# Side-chain replacements in a minibinder against the toxin MazF

The starting design was an 88-residue minibinder, modelled with its fourth helix lying across strands and adjoining loops of the Lactobacillus toxin MazF.

Target sequence: MRTNDIVDIYIAYIDKPGGKNRPVLIIKLLNSKAWLLKITSKYKEKSENIRKHYFPIFDWKKYNLDKPSYIDTKNYLIVTISDLNIEKYRGHFSIADLRKLKDFIDENSN

Starting binder sequence: DELENYTLEDFLGLDVDSMSPEEAARFFIAAAKAFYRNGGKASLRFLRAAFRLAAKASRVGSRKIRQAILQFYFDVGDNNDVDLAELQ

Co-folded model of the target and the binder:
Amino acid sequence: MRTNDIVDIYIAYIDKPGGKNRPVLIIKLLNSKAWLLKITSKYKEKSENIRKHYFPIFDWKKYNLDKPSYIDTKNYLIVTISDLNIEKYRGHFSIADLRKLKDFIDENSN
Amino acid sequence: DELENYTLEDFLGLDVDSMSPEEAARFFIAAAKAFYRNGGKASLRFLRAAFRLAAKASRVGSRKIRQAILQFYFDVGDNNDVDLAELQ
Repeated sequence: MRTNDIVDIYIAYIDKPGGKNRPVLIIKLLNSKAWLLKITSKYKEKSENIRKHYFPIFDWKKYNLDKPSYIDTKNYLIVTISDLNIEKYRGHFSIADLRKLKDFIDENSN
Repeated sequence: DELENYTLEDFLGLDVDSMSPEEAARFFIAAAKAFYRNGGKASLRFLRAAFRLAAKASRVGSRKIRQAILQFYFDVGDNNDVDLAELQ
């Protein structure tokens, strides 16, 4: 697992058997912690206040994502790496896409 | 302590000192779910309380609480206004 990887993490349900894989972008690794941004395909259902923080992944197919997908740039997570159950590697976010993401964040920094 | 001068346990009517950290955290996470649709800021306050309880738990208990917070974040879905970086 490296910075700028897109991976699926497995998250078990609290109150029933099973769980769900969730795609995330790893934006930082430091001192056994990972900074994550979640990736979602659910855009049109969101209010404008939420959608304004969703970065569209232009070429999402190259990251082995199944649908047009977005990065939630507002709600990042800091997690202990040992708490992550990585099920699948999807790709590595390109330098070009990282620059676009950074520009998007800077334009919407509030 | 400066951010949360209110006691959320008083708001929920809980005696957290009589509970294990895991029990108390479950109530705070449930409250975060209940209040999420009414405002992300209320949910964030409850999640902060659960995260602080993880710091007081055993290693096994702390991991369980952190997993429950992570599951909440994804279970509430993509409408989450919670900034979990503030839990650190």

All structures and binding effects described here were computed, not measured.

At the centre of the interface, binder L70 and F74 rested on a hydrophobic patch around target I11 and L77. On one side, binder R63 and R66 formed salt bridges with target D83; on the other, binder D75 paired with target R22. Each mutant was made from, and compared with, the best design to that point, called the current lead.

## D to T at position 78, V to T at 82 and D to I at 83

Given these three replacements, the binder was predicted to bind worse. The original residues had only grazed the target: D78 near K38 and K46, V82 near N75, and D83 near Y76. The mutant could not be placed reliably. Removing negative charge near target lysines may have hurt, but no single replacement could be blamed.

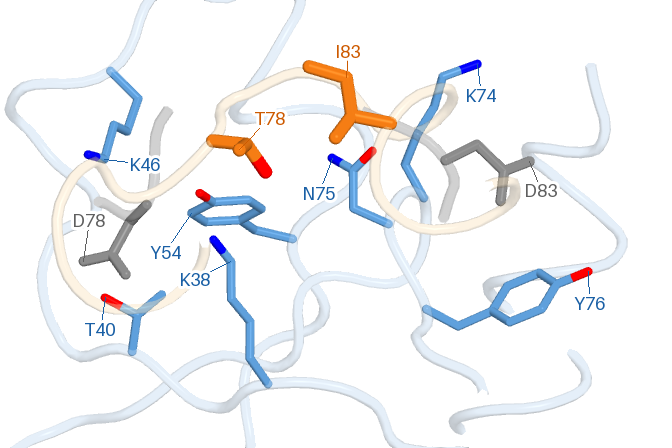
D to T at position 78 and D to I at 83, overlaid on the earlier pose near target K38, K46 and Y76, with old side chains gray, new ones orange and target residues blue. Dashes in these pictures mark polar contacts in a single prediction; the discussion ignores those that don't recur across predictions.

## F to Q at position 74

The mutant with F to Q at position 74 showed poorer predicted binding. The ring had lain against target I9, I11, V24 and L77 and the long side chains of R22 and K38. No dependable pose emerged with glutamine, whose polar amide probably suited this largely hydrophobic site poorly.

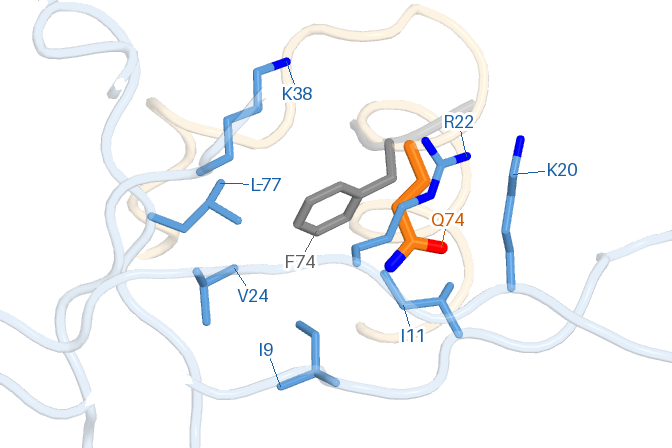
F to Q at position 74, overlaid on the earlier pose among target I9, I11, V24 and L77.

## D to W at position 75

Against the current lead, D to W at position 75 was computed to bind far more strongly, and it was carried forward. The salt bridge to target R22 disappeared, and tryptophan only brushed that residue. However, the binder shifted, bringing its I29 onto target I14 and letting its Q71 hydrogen-bond to the backbone of target I11. The gain may have come from this new seating, since the indole's own contacts did not explain it.

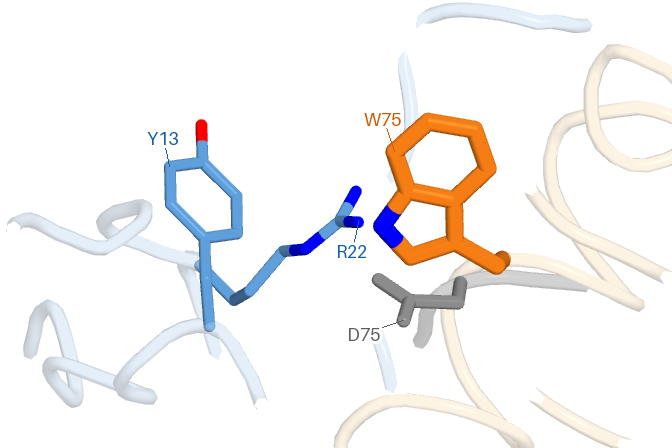
D to W at position 75, beside target Y13 and R22.

## F to M at position 74

With F to M at position 74, the binder was expected to bind far worse. Methionine kept contact with target I11, R22, K38 and L77 but missed I9 and V24, and binder I29 left target I14. In this background, the flexible chain apparently filled the patch less well than the ring, and a new salt bridge from binder D78 to target K38 did not compensate.

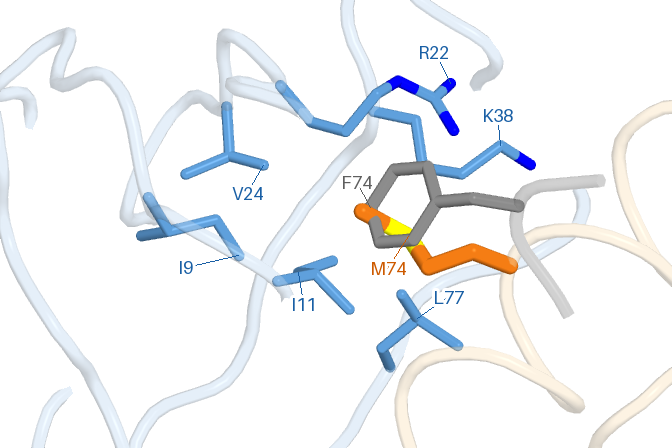
F to M at position 74, among target I9, I11, V24 and L77.

## Y to K at position 73

The mutant with Y to K at position 73 showed poorer modelled binding. Both side chains lay against target L77, but binder L70 lost its contact there, and binder Q71 its hydrogen bond to target I11. The cost may therefore have arisen among neighbouring residues.

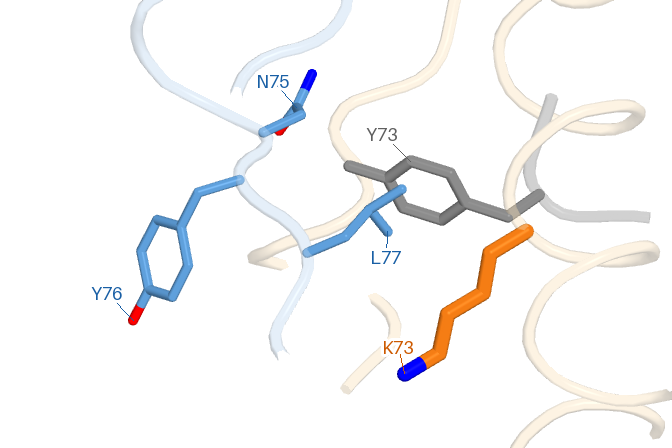
Y to K at position 73, beside target N75, Y76 and L77.

## A to W at position 85

Relative to the current lead, A to W at position 85 gave weaker predicted binding. This loop residue kept its backbone hydrogen bond to target N75, added one to the backbone of K74, and spread over K74, N75 and Y76. Meanwhile, binder L70 and Q71 lost central contacts, suggesting that the peripheral gains came at the helix's expense.

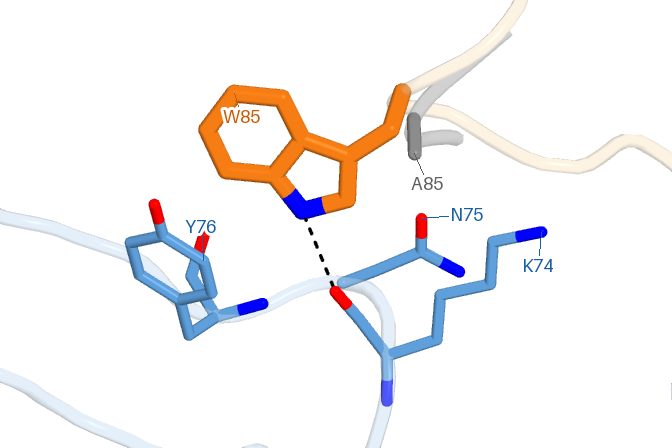
A to W at position 85, beside target K74, N75 and Y76.

## Y to T at position 73

Given Y to T at position 73, the binder was expected to bind about as well, and the current lead stood. Threonine scarcely reached target L77, where tyrosine had rested, and binder L70 also lost contact with that residue. Neither the aromatic ring nor that L70 contact seemed indispensable.

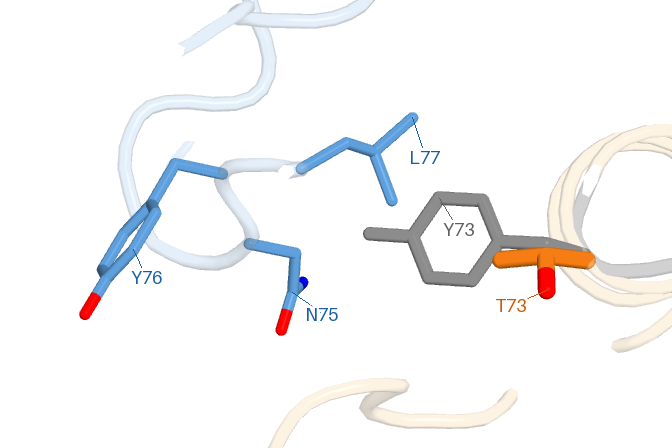
Y to T at position 73, near target N75, Y76 and L77.

## R to Y at position 63

The mutant with R to Y at position 63 showed essentially unchanged predicted binding and was not kept. Tyrosine still leaned on target D83, without arginine's salt bridge or hydrogen bond. Binder R66 remained paired with that aspartate, which may have sufficed.

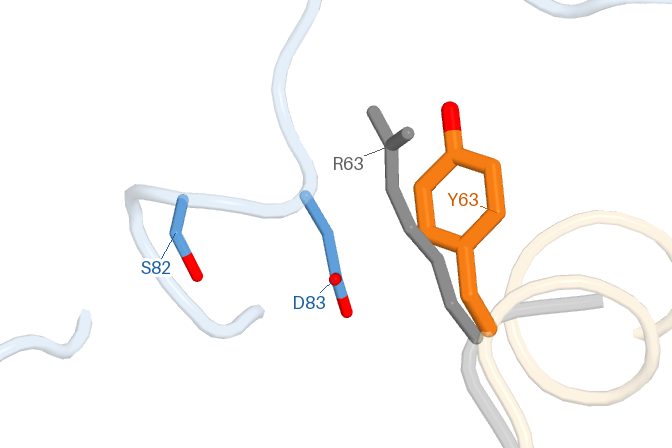
R to Y at position 63, beside target S82 and D83.

## Q to L at position 71, F to M at 74 and D to S at 83

Compared with the current lead, this triple mutant was computed to bind far more weakly. Binder L71 touched target I11, Y13 and I14 but could not make glutamine's hydrogen bonds to the I11 and A12 backbone. Binder M74 covered less of the hydrophobic patch, and S83 gave up a salt bridge to target K74. Methionine alone had already been very costly, so the other replacements' effects remained uncertain.

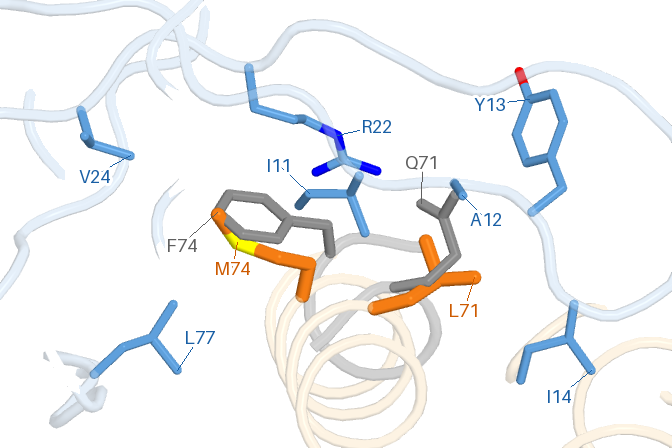
Q to L at position 71 and F to M at 74, near target I11, A12, I14 and L77.

## K to I at position 33, R to P at 66 and D to M at 78

With these three replacements, the binder was predicted to bind far worse. Binder K33 had touched target D15, while binder R66 and D78 had formed salt bridges with target D83 and R22, respectively. No reliable pose was found. Lost charge pairing and a proline within the binding helix were both plausible causes.

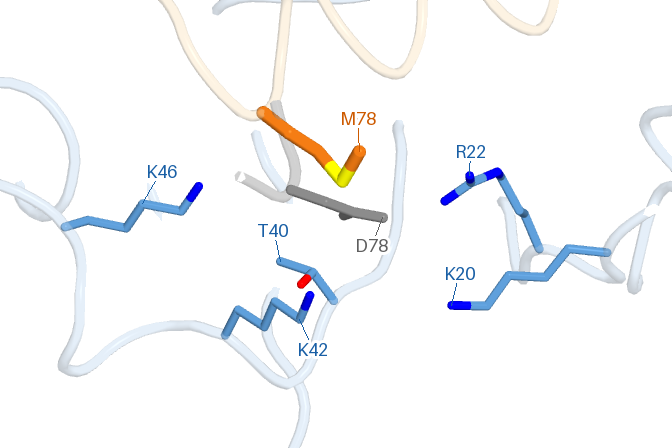
D to M at position 78, overlaid on the earlier pose near target R22, T40 and K46.

## R to K at position 66

The mutant with R to K at position 66 showed similar computed binding and was set aside. Lysine preserved the salt bridge to target D83, although binder R63 lost its own. Again, one positive partner for this aspartate appeared sufficient.

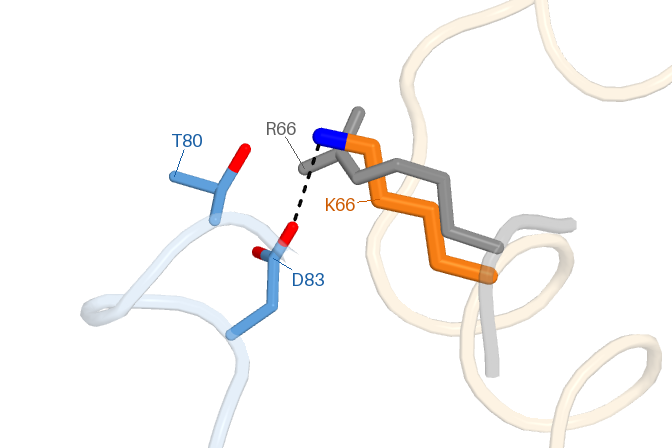
R to K at position 66, near target T80 and D83.

## F to M at position 74, W to D at 75 and G to T at 77

Against the current lead, this combination was predicted to bind more strongly, and all three replacements were carried forward. Binder M74 touched only target R22 and L77, while D75 restored the salt bridge to R22. Binder T77 kept glycine's backbone hydrogen bond to target K46, adding a hydrogen bond to K38 and packing against N75. Binder D78 also paired with target K38. This polar network may have offset the lost ring, but the individual contributions were not separated.

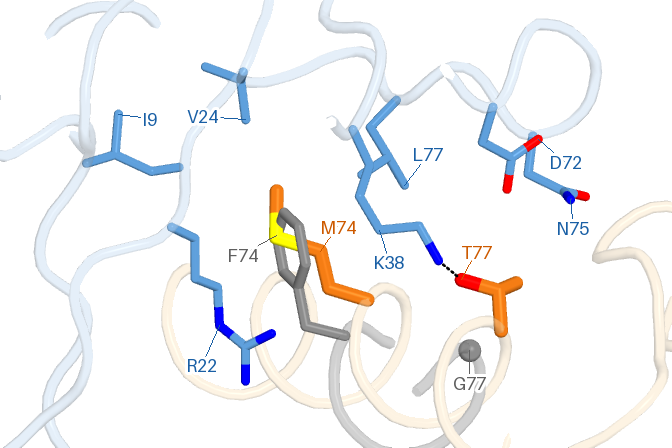
F to M at position 74 and G to T at 77, near target R22, K38, N75 and L77.

## Q to L at position 71, M to H at 74 and D to Q at 78

Given these replacements, the binder was expected to bind far worse. Binder Q71 had bonded to the backbone of target A12, M74 had rested on target R22 and L77, and D78 had engaged target K38, T40, K42 and K46. The mutant's placement was uncertain. It removed a hydrogen-bonding amide, a hydrophobic chain and a negative charge together, and any of these could have mattered.

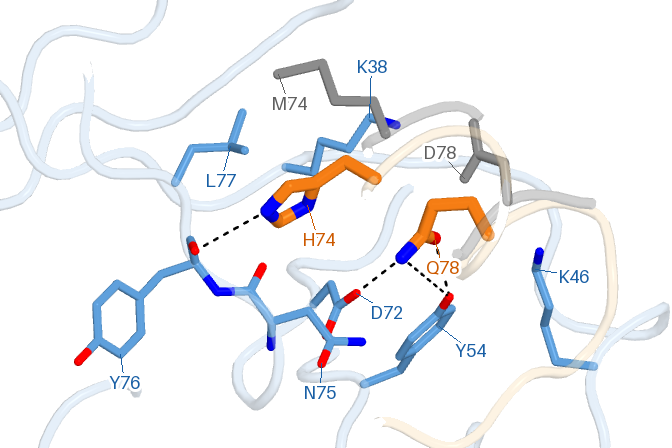
M to H at position 74 and D to Q at 78, overlaid on the earlier pose near target K38, K46 and L77.

## K to R at position 33

The mutant with K to R at position 33 showed far poorer predicted binding. Lysine, on the second helix, had lain against target I14 and D15, whereas arginine found no stable contact. Binder I29 and Y36 also left target I14. Since charge was conserved, the broader guanidinium group may have fitted this edge badly.

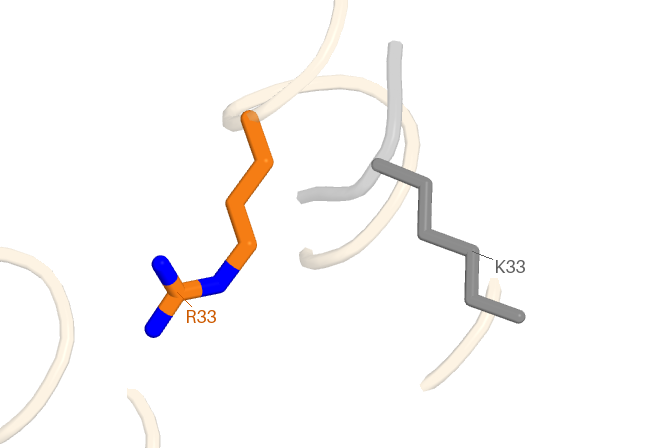
K to R at position 33, with the earlier binder overlaid on the new pose and no target residue near enough to draw.

## Y to K at position 73, alongside M74 and T77

Compared with the current lead, Y to K at position 73 gave stronger modelled binding and was carried forward. Lysine, like tyrosine, lay against target L77, while binder Q71 gained hydrogen bonds to target R22 and the I11 backbone. The same replacement had earlier cost that I11 bond, so its effect apparently depended on the surrounding helix.

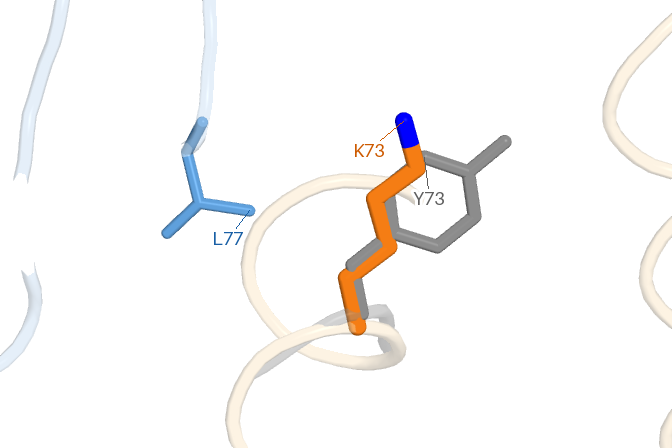
Y to K at position 73, beside target L77.

## L to S at position 84

With L to S at position 84, the binder was predicted to bind worse. The backbone hydrogen bond to target N75 survived, but leucine's packing gave way to another hydrogen bond, and binder D83 lost its contacts with N75. Leucine's bulk probably helped hold this loop in place.

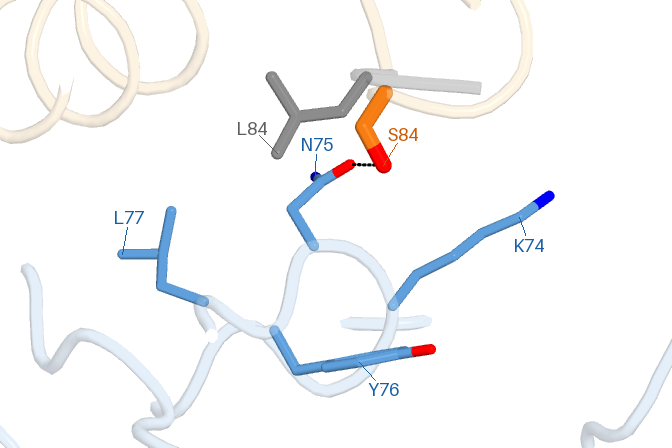
L to S at position 84, near target K74, N75 and Y76.

## F to W at position 72

The mutant with F to W at position 72 showed about the same computed binding and was not retained. Both rings merely skimmed target I14, consistent with a position that contributed little directly to the interface.

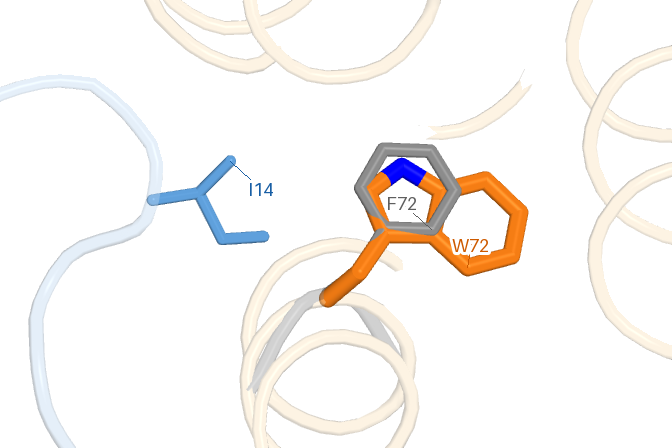
F to W at position 72, near target I14.

## D to W at position 81

Relative to the current lead, D to W at position 81 gave far weaker predicted binding. Aspartate had hydrogen-bonded to the side chain and backbone of target S47, whereas tryptophan made no lasting contact. The binder shifted, and its second helix lost contacts with target I14 and D15 despite new ones forming elsewhere. The large indole seemed ill suited to this polar site.

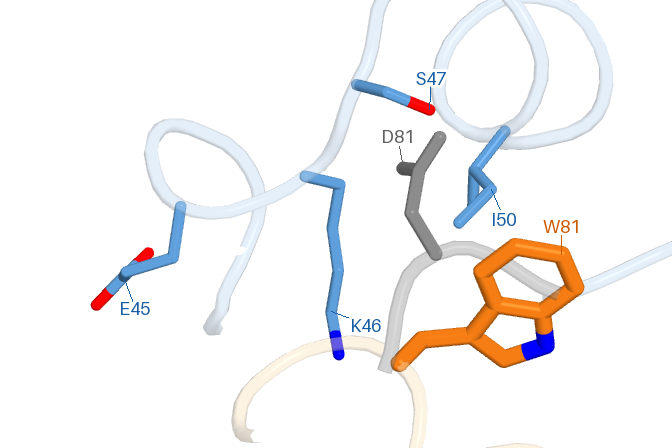
D to W at position 81, near target K46, S47 and I50.

## The final design and what the predictions favored

The best design carried Y to K at position 73, F to M at 74 and G to T at 77, with position 75 returned to its original D. It was predicted to bind far better than the starting design, and its interface was modelled with confidence.

Final binder sequence: DELENYTLEDFLGLDVDSMSPEEAARFFIAAAKAFYRNGGKASLRFLRAAFRLAAKASRVGSRKIRQAILQFKMDVTDNNDVDLAELQ

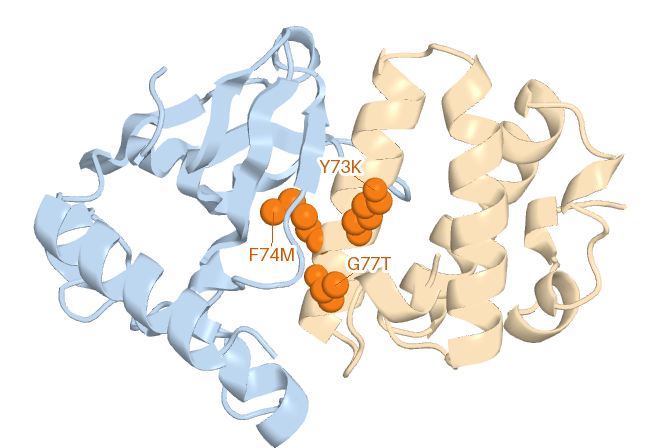
The whole final complex, with the target pale blue, the binder pale orange and side chains that differ from the start as orange spheres.

The predictions favored a helix with a hydrophobic centre and complementary polar flanks. Binder L70 and a nonpolar residue at 74 covered the patch around target I11 and L77, while binder Q71 bonded to the adjacent target backbone. Binder D75, T77 and D78 offered acidic and hydroxyl groups to the basic surface of target K20, R22 and K38. At the other end, a salt bridge from binder position 63 or 66 to target D83 appeared sufficient. Context mattered: M74 was favored only when it arrived with D75 and T77, and K73 only afterwards.

Around the edges, the models favored binder K33 by target I14 and D15, a small polar D81 by target S47, and a hydrophobic L84 by target N75. They disfavored glutamine at binder position 74, arginine at 33, serine at 84 and tryptophan at 81 or 85. Replacing binder Q71 or D78, or putting proline in the binding helix, also looked best avoided, although those changes were tried only in combination with others.